# Interface mutations in an antibody Fv designed against a barnase inhibitor

The starting design was an antibody Fv modelled against a barnase inhibitor from Mycobacteriales. All structures and binding outcomes described here were computed, and none came from an assay.

Target sequence: MNKSVAVDLGGMSTTAQLHAALSAVFGFPHFYGGNYPALVDCWSSLRYPDDQMSELVLDSLEDCVELRVAGAGSCSEDVLHTLLSAVTAVNHRAKLNGLDDVILVELTDSR

Starting design: VH: QVQLVQSGAEVKKPGASVKVSCKASGYTSDTDQVHWVRQAPGQGLEWMGYIVPFNSFTKYNEKFKGKATMTSDTSASTAYMELSSLRSDDTAVYYCARERPGKPGLQYWGQGTTVTVSS VL: DIVMTQSPSTLSASVGDRVTITCKASQSIGTYLAWYQQKPGKAPKLLISDVSTLASGVPSRFSGSGSGTEFTLTISSLQPDDFATYFCQQNLFQRLTFGQGTKLEIK

Predicted starting complex, target first:
Amino acid sequence: MNKSVAVDLGGMSTTAQLHAALSAVFGFPHFYGGNYPALVDCWSSLRYPDDQMSELVLDSLEDCVELRVAGAGSCSEDVLHTLLSAVTAVNHRAKLNGLDDVILVELTDSR
Amino acid sequence: QVQLVQSGAEVKKPGASVKVSCKASGYTSDTDQVHWVRQAPGQGLEWMGYIVPFNSFTKYNEKFKGKATMTSDTSASTAYMELSSLRSDDTAVYYCARERPGKPGLQYWGQGTTVTVSS
Amino acid sequence: DIVMTQSPSTLSASVGDRVTITCKASQSIGTYLAWYQQKPGKAPKLLISDVSTLASGVPSRFSGSGSGTEFTLTISSLQPDDFATYFCQQNLFQRLTFGQGTKLEIK
């Protein structure tokens, strides 16, 4: 079954804030250093609970996260770019392994 | 160098509430986690949860949901933990502790706040 | 919840002894384990993170080892300042749990 997750980027000015929010919501490992490669690795492990890279896990290789993103119009460009680039990288990695997208993004403002 | 200073000891009657403060000084980040840990008399340490100052995100130990409420005032560099509907078994020392992303371990601790609940 | 179980609950030892405290996790926690020292009336103090990494200012007579479900804290030559209660703590994810503690007493 797919999982629905919300994140609010509103007012974020640093990628450190983005990483802290995502780490808390997904339950990344306590050592999570808050950087782009670590984010891609943790998200790529969502379908693989034995990797121990996230508390939130998907039940099968066919399930995805529906990521609802608020506040994209009021965060820094670095925050939005980092988020969308990581989603793209994770989904590309899944495609190379013959799987469907891991993360489906829905921007919840019309901008 | 981070120092955490907590509010003073409290004596309360059953059914009351108490709000403990934890003020940080020194270099801190609004992405740090501020954890709360309790220790009943003669007992071990029990993790209650944490709050992230920049967005007030909280994660609670399920045991304390509905009992504890954690908040943060980033402009005052102060975290708060409120206990409601106090009972005698809420008597304990309550610690705040601060942890940075990517540096595991509760490196910085407050001095503790003794809450005594008696009839 | 991940349950952390320490043994022994109380340990009597003399200055100069080598002491070992063990900690077992109810499921694999990899290497995401910390150790704390607490003296009466004081806040806990971080000794070791990530099983074996000494915190700043911690004497080298303290060491940690283990992985998975079994972990040890070792004090190679016990000093008077080391009589305290010791706690292990798992931090695999965002929810933490502590062991029940091991009180190290002077013999």

Binder residues are labelled VH or VL and numbered sequentially along each chain. VH lay along a target helix, with VH T31, F54 and F57 meeting target residues between M12 and A24. VH K59 formed a salt bridge with target E55, and VH G102 a backbone hydrogen bond with target Y32. VL CDR3 engaged the target loops around H30 and Q52.

## VL S28N

Here VL S28N kept predicted binding roughly steady, and the starting design was retained. This CDR1 position hydrogen-bonded to target Q52 through its backbone, which either residue could supply. Backbone hydrogen bonds from VL L92 and F93 to target H30 disappeared without evident cost.

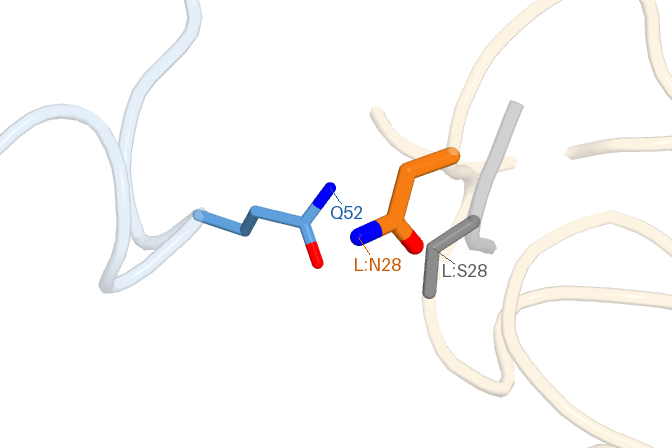
VL S28N is shown beside target Q52, with the old side chain gray, the new one orange and the target blue. The close-ups each come from a single predicted structure, whose polar contacts are dashed; a bond that most other predictions lack is treated as absent in the text.

## VH F57V and VH G102L

With VH F57V and G102L in place, the mutant was predicted to underperform the starting design. VH F57 had rested against target A24, and VH G102 had bonded to the backbone of target Y32. The mutant could not be placed reliably, so lost packing in CDR2 and crowding in CDR3 were both possible causes.

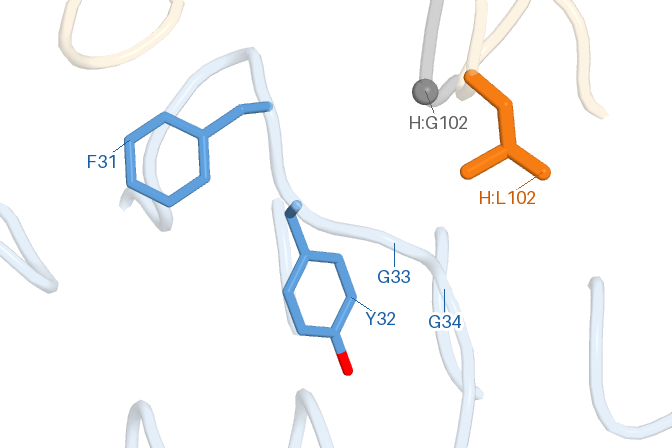
VH G102L is shown with target F31, Y32, G33 and G34.

## VL Y32W and VL L96V

VL Y32W and L96V, in CDR1 and CDR3, disfavored modelled binding. The tyrosine had contacted target F31, and the leucine target H30. One side chain grew and the other shrank, but without a dependable structure or separate mutants, neither could be blamed.

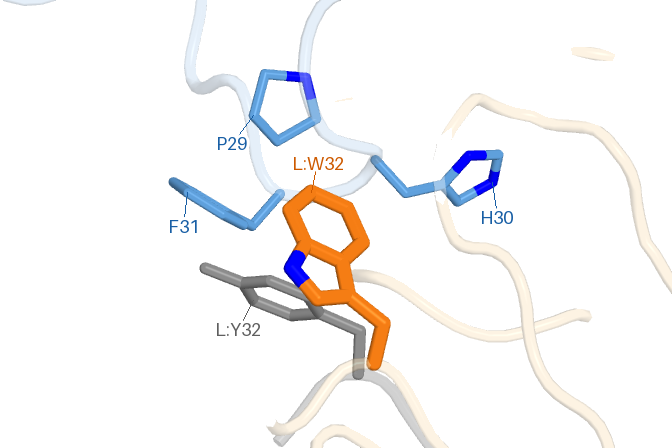
VL Y32W is overlaid on the earlier design's pose, near target P29, H30 and F31.

## VH G102N

With VH G102N installed, the Fv was predicted to be an inferior binder, and its placement became uncertain. Glycine adopts backbone angles that other residues find costly, and its bond to target Y32 may have depended on that freedom or on the absence of a side chain.

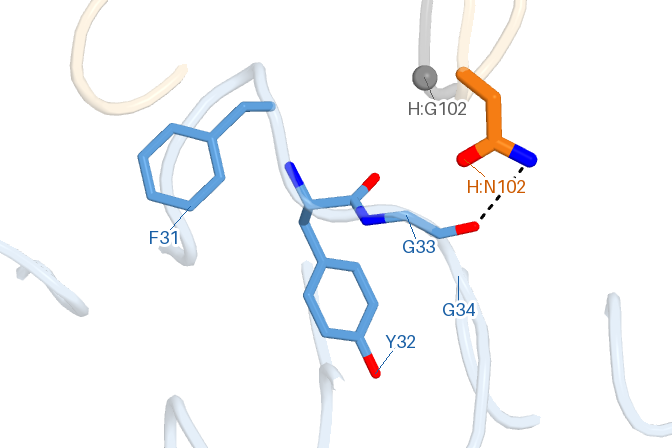
VH G102N is shown alongside target F31 through G34.

## VH F54H and VH P104Y

Together, VH F54H and P104Y lowered predicted binding. VH F54 in CDR2 had lain against target M12 and Q17, while VH P104 in CDR3 had only grazed target H30 and F31. No trustworthy pose emerged. Either a more polar ring or the loss of proline's rigidity could have been responsible.

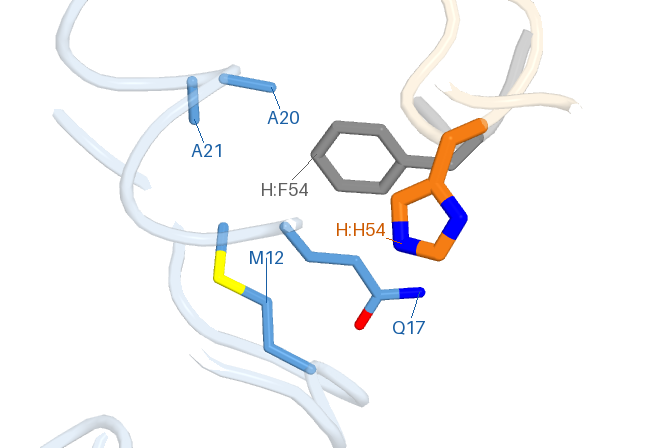
VH F54H is overlaid on the earlier design's pose, with target M12, Q17, A20 and A21.

## VL Q94N

Carrying VL Q94N, the mutant fell behind the starting design in the predictions. This CDR3 glutamine had contacted target G27 and hydrogen-bonded to target S23 and the backbone of F28. Asparagine holds the same amide on a shorter chain and probably could not reach, although the model was too uncertain to confirm this.

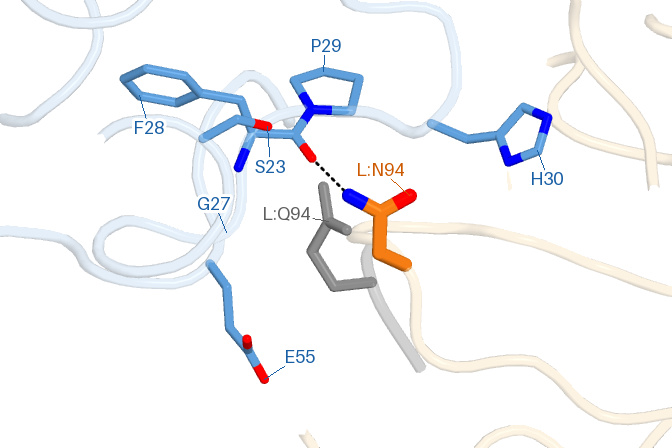
VL Q94N is shown among target residues including S23, G27 and F28.

## VH P101M

VH P101M within CDR3 strongly favored predicted binding and was carried forward. Proline had only brushed target Y32, whereas methionine settled against target A16, H19, A20 and G34. Its long, flexible, nonpolar side chain appeared to fill space between the target helix and the neighboring loop.

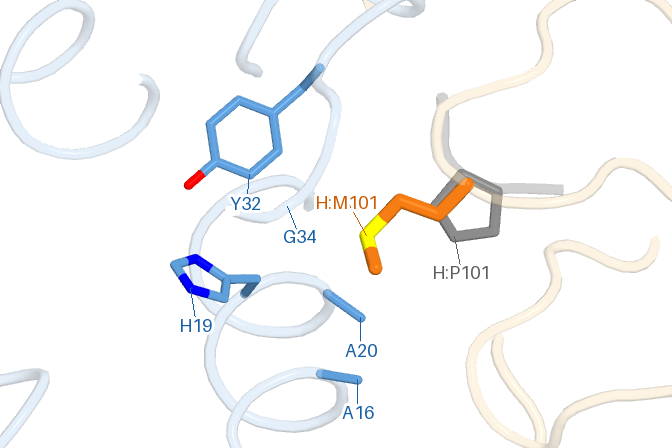
VH P101M is shown with target A16, H19, A20, Y32 and G34.

## VL Y32G

With VL Y32G added, the Fv was predicted to be a far superior binder and became the best design so far. Tyrosine had leaned on target F31, while glycine made only marginal contact with target H30. These contacts alone did not explain the gain. Removing the ring may have let neighboring residues sit better against the target loop.

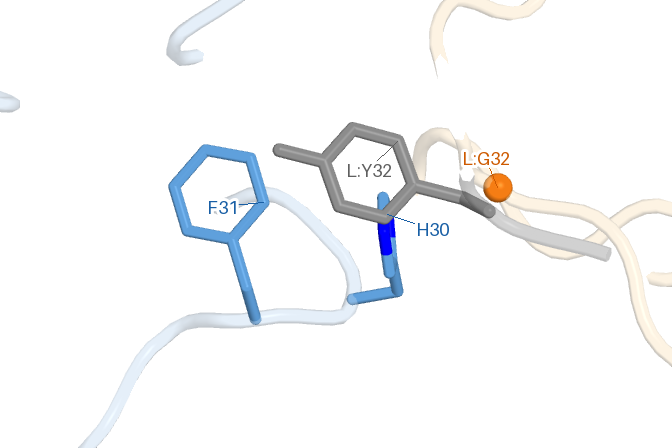
VL Y32G is shown next to target H30 and F31.

## VH F57Y and VL G32P

Here VH F57Y and VL G32P sharply lowered computed binding. The tyrosine preserved contact with target A24 and V25 and added a hydrogen bond to the A24 backbone. The proline pressed against target H30, but the backbone bond between that histidine and VL L92 was lost. Disturbing this region may have outweighed the new contacts, though neither mutation was tested alone.

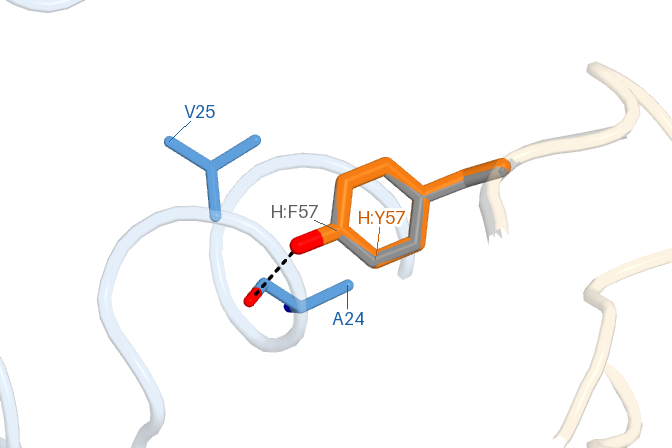
VH F57Y is shown with target A24 and V25.

## VL G30R

With VL G30R in place, the mutant roughly matched the best design so far in predicted binding and was not kept. The CDR1 glycine had scarcely reached target Q52. Arginine contacted target F31 and Q52 and hydrogen-bonded to the target backbone at D51 and Q52. The cost of ordering and desolvating a long, charged side chain may have cancelled these gains.

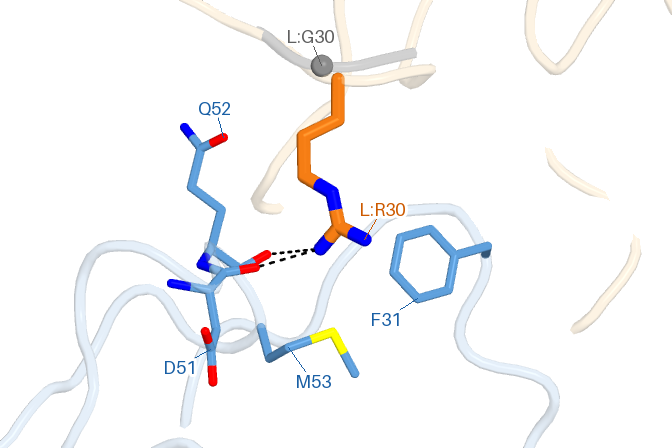
VL G30R is shown near target F31, D51, Q52 and M53.

## VH E99L and VL T31G

VH E99L and VL T31G strongly disfavored predicted binding and left the pose unresolved. VH E99 in CDR3 had bonded to target H30 in the starting design but no longer made a consistent contact, while VL T31 in CDR1 now hydrogen-bonded to that histidine. Losing the threonine hydroxyl was a plausible cause, but leucine might also have disturbed the VH loop.

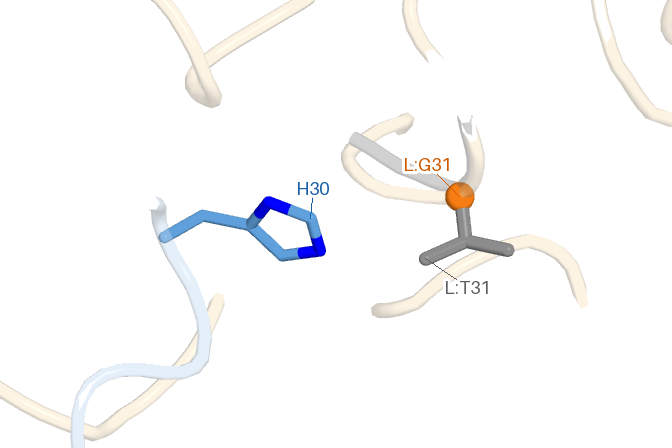
VL T31G is overlaid on the earlier design's pose, beside target H30.

## VH F54N and VL G32I

With VH F54N and VL G32I installed, the Fv was expected to be a far inferior binder, and no reliable complex was obtained. Asparagine removed the ring that had covered target M12 and Q17, and isoleucine introduced branched bulk near target H30. Either change could have contributed.

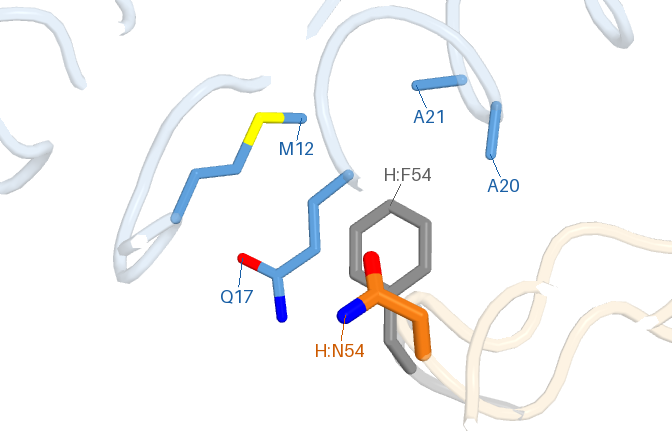
VH F54N is overlaid on the earlier design's pose, with target M12, Q17, A20 and A21.

## VH Y50F and VH V52L

VH Y50F and V52L raised predicted binding, and both CDR2 mutations were carried forward. Phenylalanine sat against target A24, which tyrosine had only skimmed, and leucine reached target A20, where valine had lacked a stable contact. VH T31 lost contact with target A16. Better nonpolar coverage of the helix probably explained the gain, which could be credited only to the pair.

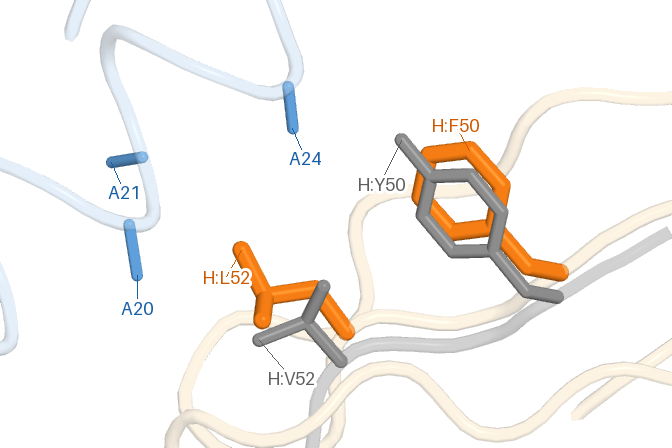
VH V52L and Y50F are shown with target A20, A21 and A24.

## VL R95K

Bearing VL R95K, the mutant was computed to be about level with the best design so far and was set aside. The CDR3 arginine had formed a salt bridge with target E55, which lysine hardly contacted. VL Q94 also lost its bond to the backbone of target S23, while VL L92 gained a backbone hydrogen bond to target H30, perhaps in compensation.

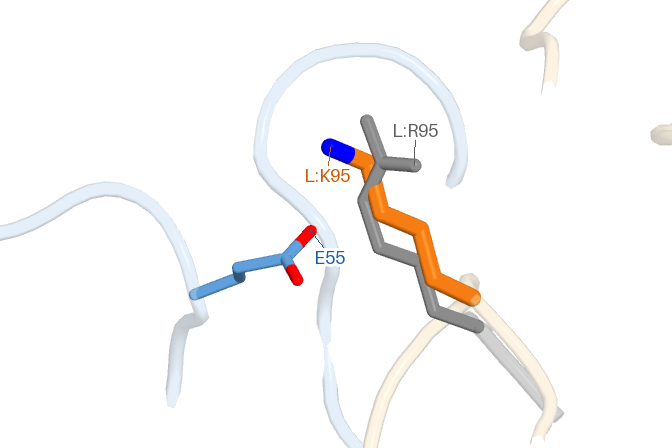
VL R95K is shown beside target E55.

## VL G32L

VL G32L within CDR1 disfavored modelled binding. Leucine restored contact with target F31, but the hydrogen bonds from VL T31 and L92 to target H30 were lost. This single mutation supported the inference that bulk here interfered with more valuable contacts nearby.

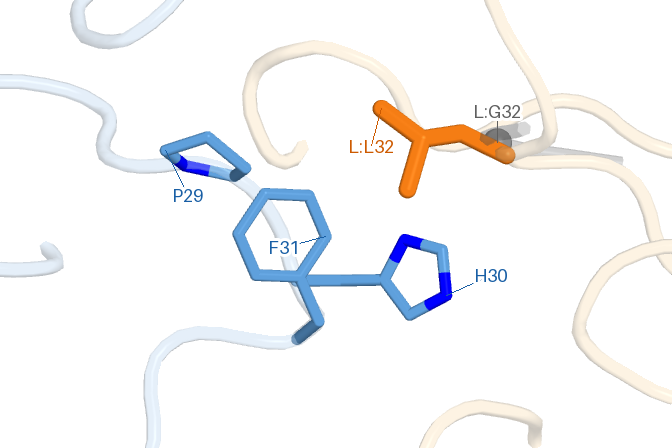
VL G32L is shown with target P29, H30 and F31.

## VH L52I and VH G102Y

With VH L52I and G102Y installed, the Fv was predicted to be a much poorer binder. Isoleucine only grazed target A20 and A24, giving up leucine's closer fit against A20. Tyrosine lost the backbone bond to target Y32 and made only faint contact with target A16, G33 and G34. VH M101 also parted from target G34, and VH P104 and VL N91 from target H30. A displaced VH CDR3 would fit the other losses seen on replacing this glycine, though isoleucine may have shared the cost.

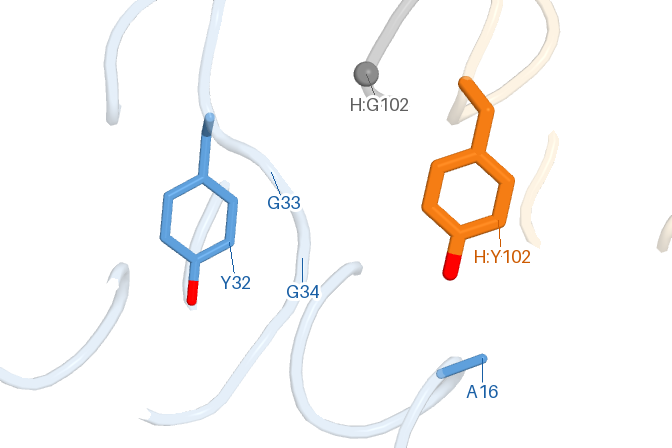
VH G102Y is shown with target A16, Y32, G33 and G34.

## The final design and what the target favored

The best design overall combined VH Y50F, V52L and P101M with VL Y32G. It was predicted to bind far better than the starting design, and its interface was modelled with confidence.

Final design: VH: QVQLVQSGAEVKKPGASVKVSCKASGYTSDTDQVHWVRQAPGQGLEWMGFILPFNSFTKYNEKFKGKATMTSDTSASTAYMELSSLRSDDTAVYYCARERMGKPGLQYWGQGTTVTVSS VL: DIVMTQSPSTLSASVGDRVTITCKASQSIGTGLAWYQQKPGKAPKLLISDVSTLASGVPSRFSGSGSGTEFTLTISSLQPDDFATYFCQQNLFQRLTFGQGTKLEIK

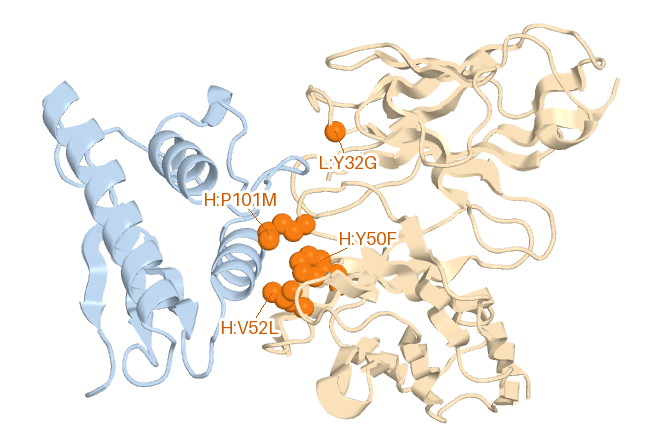
The whole final complex is shown with the target pale blue, the binder pale orange and side chains that differ from the start as orange spheres.

Along the target helix, the predictions favored nonpolar side chains with enough reach to cover its small alanines. The clearest case was methionine at VH 101, against target H19, A20 and the adjoining loop. The pairing of VH F50 and L52 also helped, beside the retained rings of VH F54 and F57.

Around target H30 and Y32, the predictions favored close approach and hydrogen bonding. Glycine was preferred at VH 102 and VL 32, and full-length glutamine at VL 94, while VL T31, VL D50 and the VL L92 backbone bonded to target H30. The peripheral positions VL 28, 30 and 95 tolerated the polar substitutions tried, without benefit. The changes to avoid were bulk at either glycine, a shorter amide at VL 94, and new contacts gained at the expense of the hydrogen bonds to target H30.